Side-chain requirements for binding an actinomycete transposase domain

A site built mostly from nonpolar side chains and exposed backbone poses a problem of fit, since a partner must cover the greasy surface while accommodating the polar groups around it. The site studied here, which also had a few charged residues, belonged to a transposase IS204/IS1001/IS1096/IS1165 zinc-finger domain-containing protein from Actinomycetota. A 65-residue minibinder addressed it with two helices. All structures and effects were computed, and none was established by experiment.

Target sequence: MRATTAFNTLLGLEGVVVEDVGFADDQVKVAVRLRRKKLLCPVAGCGFTTRSRVDTRPEDSWWRSLDLGAWKTIVTARLRRLDCPCHGVLVEQVGFARHRVRCTRDFEDLVAWCASKMESR

Starting binder sequence: PPPFEKIERRFKAAKKLLKEYQEQLKKAKKKGKKISKDDIIIIKILKNLLSYLEKQLYIFKKYNA

The two are predicted to dock like this:
Amino acid sequence: MRATTAFNTLLGLEGVVVEDVGFADDQVKVAVRLRRKKLLCPVAGCGFTTRSRVDTRPEDSWWRSLDLGAWKTIVTARLRRLDCPCHGVLVEQVGFARHRVRCTRDFEDLVAWCASKMESR
Amino acid sequence: PPPFEKIERRFKAAKKLLKEYQEQLKKAKKKGKKISKDDIIIIKILKNLLSYLEKQLYIFKKYNA
Repeated sequence: MRATTAFNTLLGLEGVVVEDVGFADDQVKVAVRLRRKKLLCPVAGCGFTTRSRVDTRPEDSWWRSLDLGAWKTIVTARLRRLDCPCHGVLVEQVGFARHRVRCTRDFEDLVAWCASKMESR
Repeated sequence: PPPFEKIERRFKAAKKLLKEYQEQLKKAKKKGKKISKDDIIIIKILKNLLSYLEKQLYIFKKYNA
């Protein structure tokens, strides 16, 4: 079984294809691309979509994902920018993370759960 | 609320993947083939992940009992 297939299953991130997996000491780096061709405006409630990109950013965006046991997991992707009629030039929305947040929704959910457990009895 | 179903789903997926990798390793050994460094690392990650997920499931079960 190929590593890209295994990590696609392990991560379970919505709307991505795993393209490469790299290993370092205590870290796994997972490079992905978005499946969809349309770019989505990230502003809540807007809903604007387009197939026309302004550009593709030259550097990878990265997010901390759920740990794989003792291994930290970093997801990377090259994101595109769109020109929203209402909001100007913005980086496209991804399904697995909130806009401008450097961790996945799954990671945020775990942290929130841990925090609520420490605050409750 | 804790996503117990998500942890359980991850556990089942990791267990299935580990079984598949171990079967690949067994077949490769029978054929006298080299085992890739990536496969060894992935098996190590899966075993460690399963241990962590087991502890998480135990904690969830303890608090819900």

In the presence of P3M/Y21F, both on the binder's first helix, predicted binding was enhanced. P3 had touched only the target's W113, whereas the longer, flexible methionine also reached D109 and L110. F21 still lay against the target's M1 and A6 but lacked the tyrosine's hydrogen bond to the M1 backbone, and binder E20 and Q24 stopped packing against M1. Neither swap could be credited alone, and the pair became the running best.

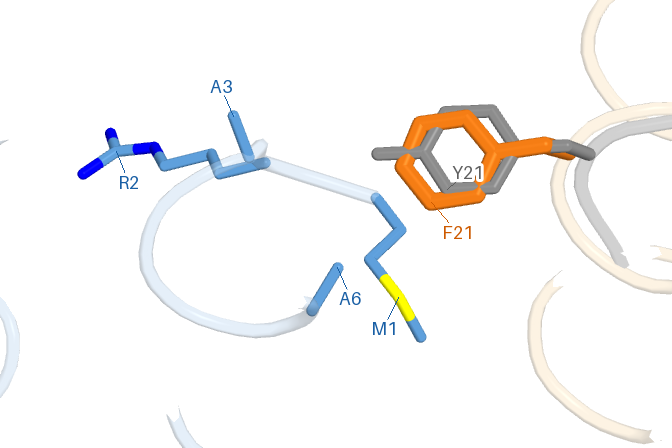
The Y21F swap beside target M1, R2, A3 and A6, with the old side chain in gray, the new one in orange and the target's residues in blue. Only one of the repeated predictions is pictured each time, with dashes for its possible hydrogen bonds; the discussion ignores those that don't recur across predictions.

The modelled interface after R9Q/L17V was plausibly as stable as before. Neither arginine nor glutamine at binder position 9 engaged the target consistently, and V17 retained the leucine's contacts with target M1, A6, T9 and L10. A smaller aliphatic residue seemed adequate there, but the running best was unchanged.

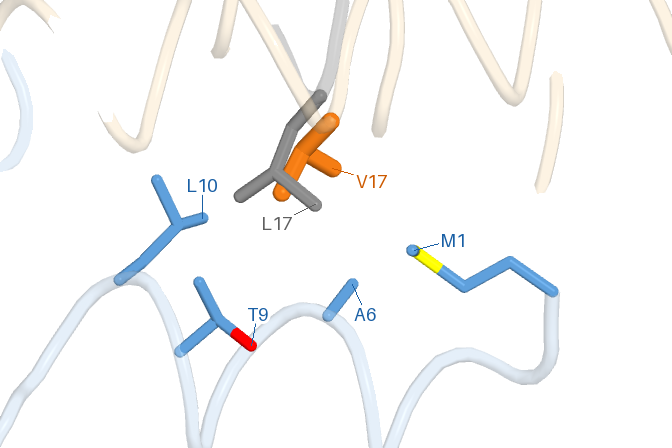
The L17V swap with target M1, A6, T9 and L10.

Given I45V, on its second helix, the binder was expected to bind far worse. Isoleucine had spanned the target's F23, L68 and W71, while valine, one carbon shorter, no longer reached L68. Binder D38 and I42 also lost F23, and I42 lost F7, suggesting that this small deletion loosened the neighbouring packing.

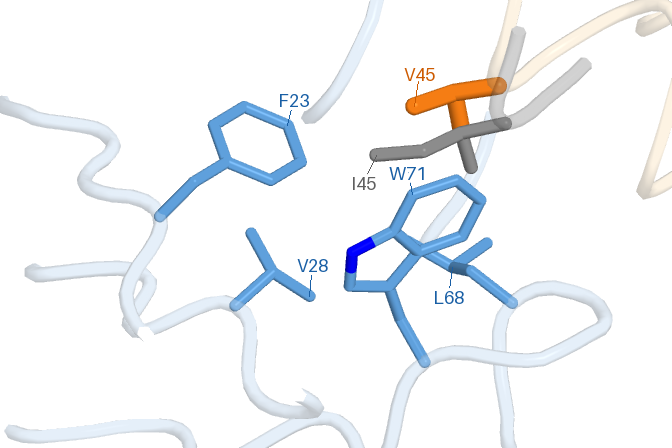
The I45V swap with target F23, V28, L68 and W71.

With L49V, predicted binding was greatly diminished. Leucine on the second helix had rested against the target's L10 and L68. The mutant could not be placed reliably on the target, so any loss of reach by the shorter valine remained an inference.

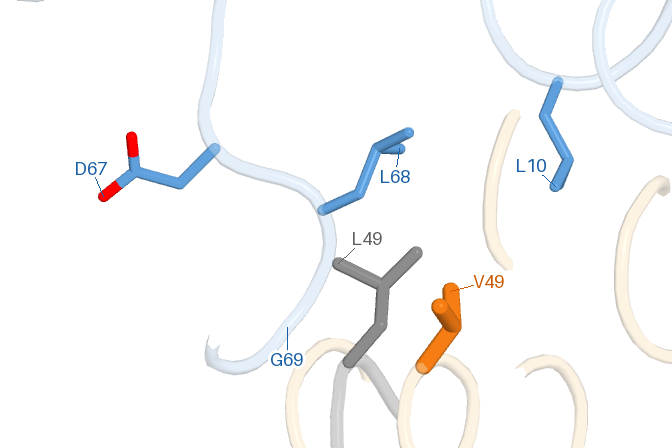
The L49V swap with target L10, D67, L68 and G69.

After L17F, the computed interface was much less stable. The ring kept the target's M1, A6 and L10 but lost T9, while binder F21 parted from M1 and A6, and I42 from A3. Since valine had been tolerated, the likely difficulty was bulk that displaced the neighbours.

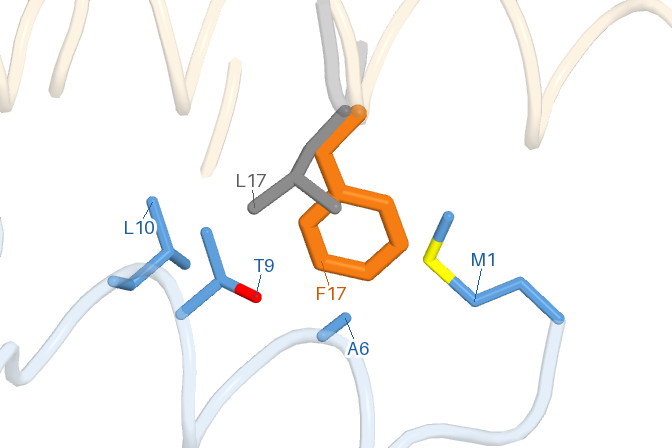
The L17F swap with target M1, A6, T9 and L10.

A binder carrying I42L/F60W was predicted to bind far worse. I42 had fitted among the target's A3, F7 and F23, but its isomer leucine met only F7. W60 kept the target's W113 and added K117, while binder F21 lost A6. The altered branching at position 42 was a plausible cause, although the swaps were not separated.

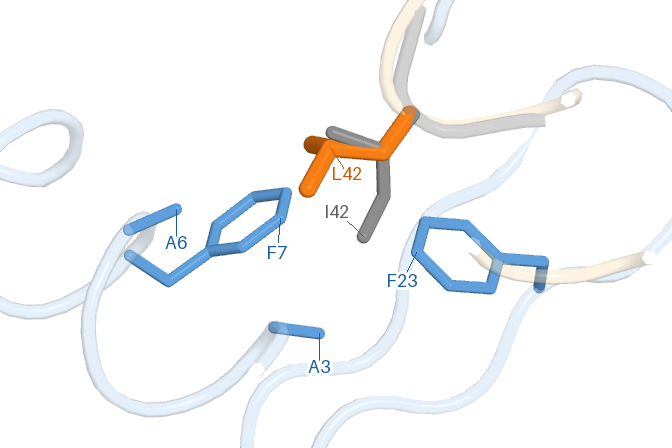
The I42L swap with target A3, A6, F7 and F23.

In the presence of I45V/L49Q, modelled binding was sharply diminished. Both original residues had contacted the target's L68, and the mutant gave no dependable arrangement of the complex. I45V had been very damaging alone, so the glutamine's contribution could not be read.

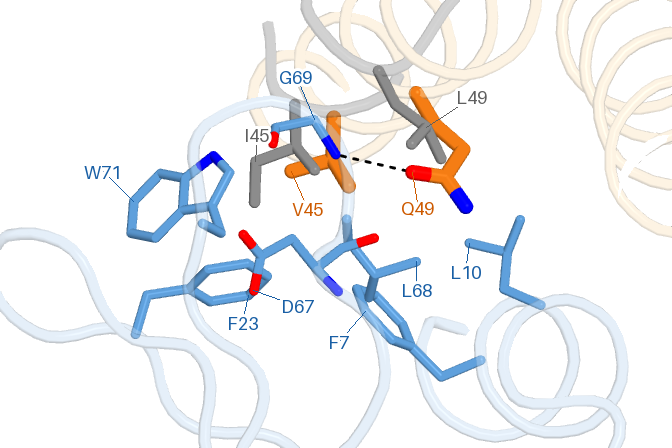
The I45V/L49Q swaps with target F7, L10, F23, L68 and W71.

The interface after L49N/F60E was computed to be about as stable as before. N49 lost the target's L10 but stayed against L68 and hydrogen-bonded to the G69 backbone. E60 remained on the target's W113 and formed a salt bridge with K117. Elsewhere, polar links from binder K6, R10 and N64 to target D106, D67 and K117, respectively, disappeared. Gains may have offset losses, and position 49 evidently could be polar in this pairing. The mutant was not carried forward.

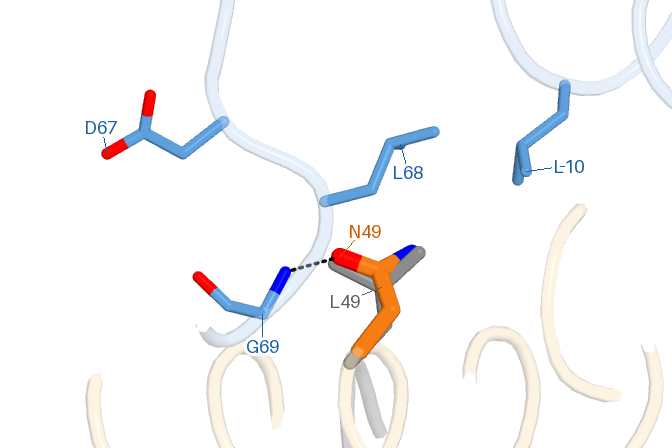
The L49N swap with target L10, D67, L68 and G69.

Given I42Y, the binder was expected to bind far worse. No trustworthy bound structure emerged, but a phenol ring was probably ill suited to the space that isoleucine had filled among the target's A3, F7 and F23.

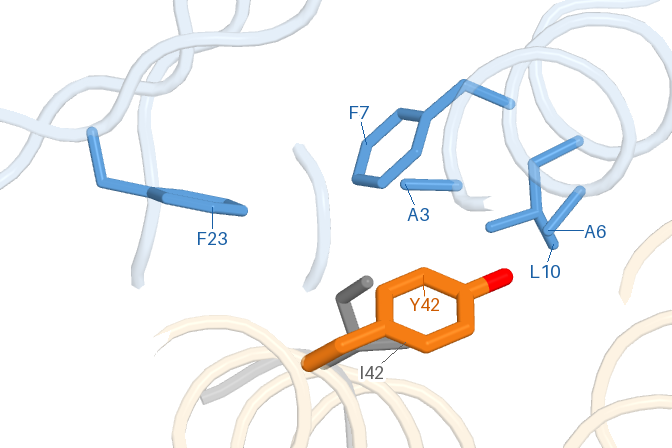
The I42Y swap with target A3, A6, F7, L10 and F23.

With I41W/L49V, predicted binding was diminished. W41 lay on the target's F23 as isoleucine had, and V49 held L68 but not L10. The first helix's contacts also shifted, with binder L17 losing L10 and F21 losing A6. The penalty was milder than for L49V alone, for reasons the contacts did not settle.

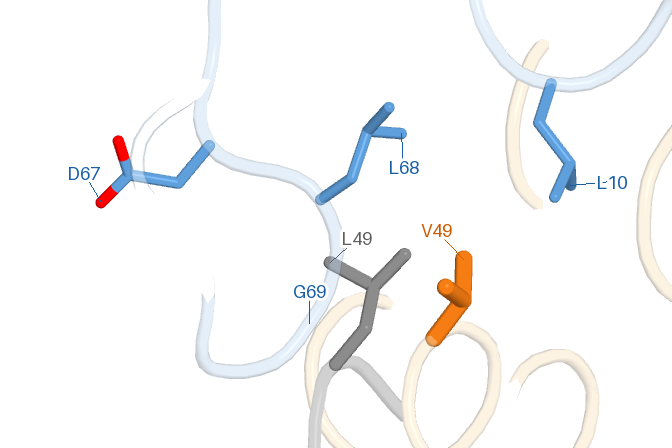
The L49V swap from the I41W/L49V mutant, with target L10, D67, L68 and G69.

After A14I, the modelled interface was far less stable. Alanine on the first helix had only grazed the target's L10, and the mutant yielded no reliable complex. That light contact may have marked a close approach with no room for a branched side chain.

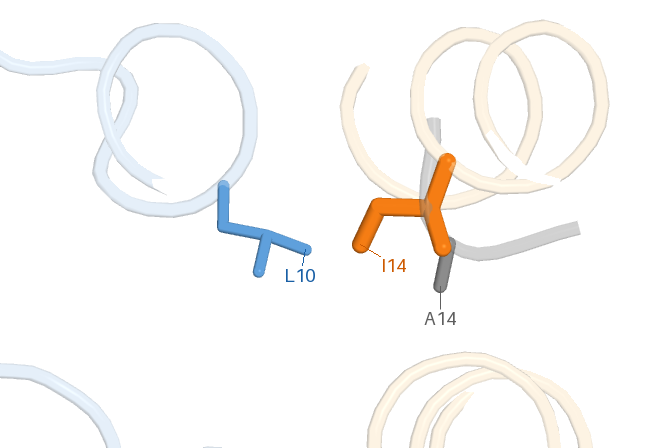
The A14I swap beside target L10.

A binder given F21L was predicted to bind worse. Phenylalanine had covered the target's M1 and A6, whereas leucine merely brushed M1. Tyrosine had also reached both, which suggested that this position needed the length and flat face of a ring.

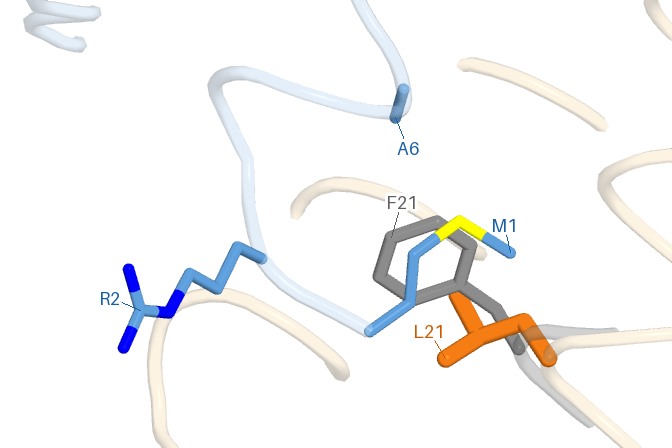
The F21L swap with target M1, R2 and A6.

In the presence of I41L, computed binding appeared essentially unaffected. Both isomers lay against the target's F23, so this second-helix position seemed indifferent to where the chain branched. The running best kept isoleucine.

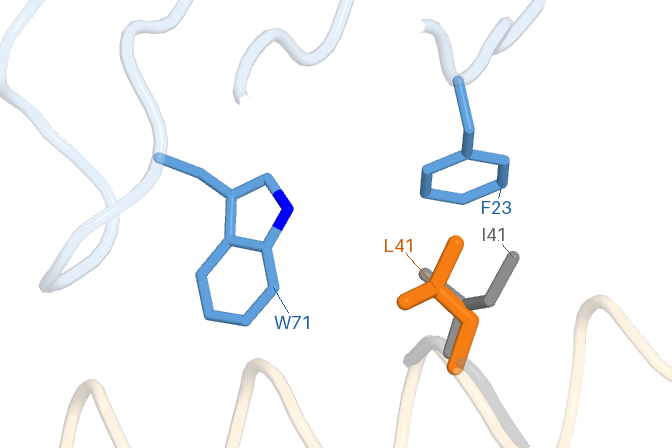
The I41L swap with target F23 and W71.

The predicted interface after I41E/Y52F was much less stable. E41 still touched the target's F23, but brought a carboxylate near a nonpolar ring. F52 retained the target's G69 and lost the tyrosine's contact with A70. Either the new charge or the missing hydroxyl could have been responsible.

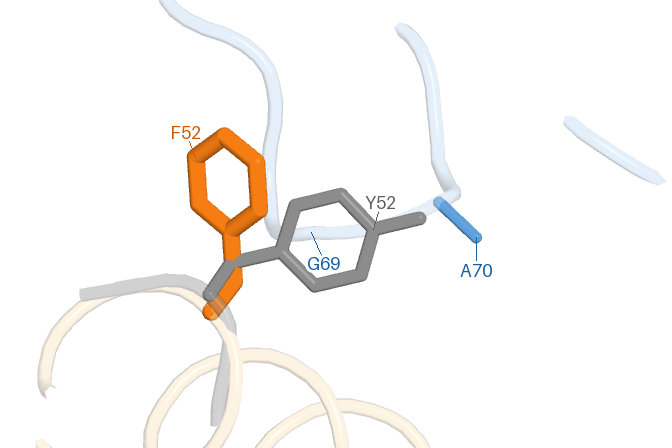
The Y52F swap with target G69 and A70.

Given I41F/K44L, the binder was expected to bind worse. F41 reached the target's W71 as well as F23, and L44 took over the lysine's contact with W71, while distant binder M3 lost W113. Extra hydrophobic surface around these rings thus brought no net benefit, and the contacts did not clearly explain the decline.

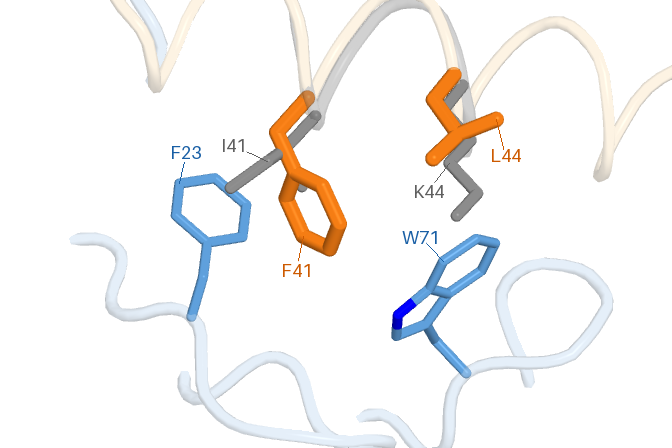
The I41F/K44L swaps with target F23 and W71.

With R9Y, predicted binding was enhanced. Arginine on the first helix had found no lasting partner, whereas tyrosine hydrogen-bonded to the backbone of the target's T9. Binder K6 gained packing against D106 but lost its salt bridge to D109, and binder N64 lost its bond to K117. The rigid ring probably presented a polar group to the backbone better than the flexible arginine or glutamine had. This mutant became the running best.

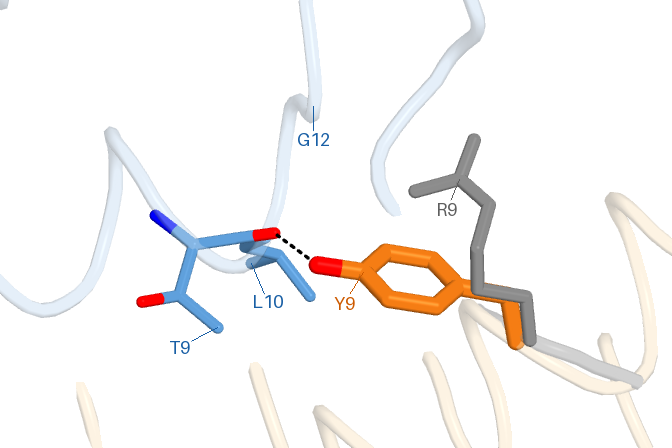
The R9Y swap with target T9, L10 and G12.

After K37R, the computed interface was about as stable as before. Neither basic side chain at this second-helix position made a persistent contact with the target, consistent with a neutral exchange, and lysine was retained.

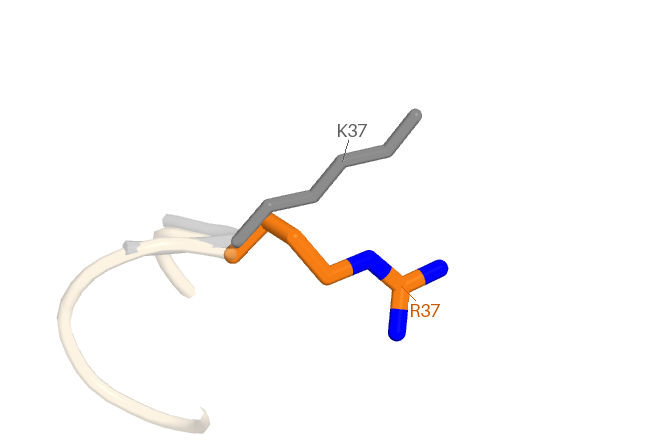
The K37R swap, with no target residue near enough to be drawn.

A binder given N48S was predicted to bind much as before. Serine reproduced the asparagine's hydrogen bond to the backbone of the target's A70 and its contact with W71, and binder N64 regained its bond to K117. Either small polar residue appeared sufficient, and the running best stood.

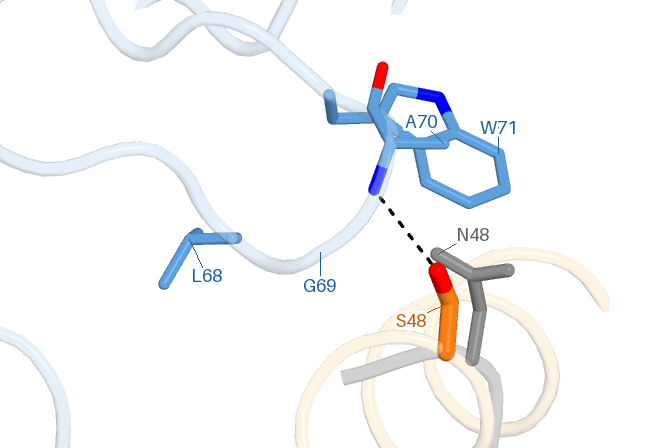
The N48S swap with target L68, G69, A70 and W71.

The best design overall was therefore P3M/R9Y/Y21F. It was predicted to bind far better than the starting binder, and its interface was modelled with confidence.

Final binder sequence: PPMFEKIEYRFKAAKKLLKEFQEQLKKAKKKGKKISKDDIIIIKILKNLLSYLEKQLYIFKKYNA

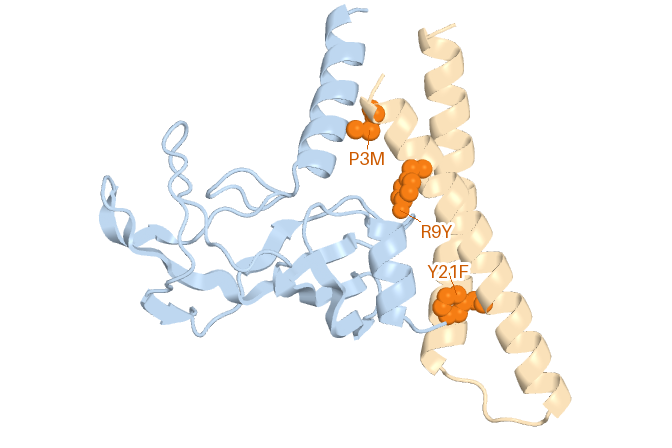
The final complex, with the target in pale blue, the binder in pale orange and the side chains that differ from the start as orange spheres.

Taken together, the predictions favored a closely fitted aliphatic centre on the second helix, with isoleucine at binder positions 42 and 45 against the target's A3, F7, F23, L68 and W71. Position 49 was well served by leucine against L10 and L68, although asparagine bonding to the G69 backbone was tolerated alongside F60E. On the first helix, they favored alanine at 14, a modest aliphatic residue at 17 and an aromatic ring at 21, facing the target's M1, A6 and L10.

Around this centre, the predictions favored tyrosine at binder position 9 and a small polar residue at 48, each bonding to target backbone, and isoleucine or leucine at 41. Methionine at 3, near the target's D109 and L110, was favored as part of its pairing with F21. The changes to avoid were added bulk at 14, 17 or 42, shortening to valine at 45 or 49, and replacing the ring at 21 with leucine.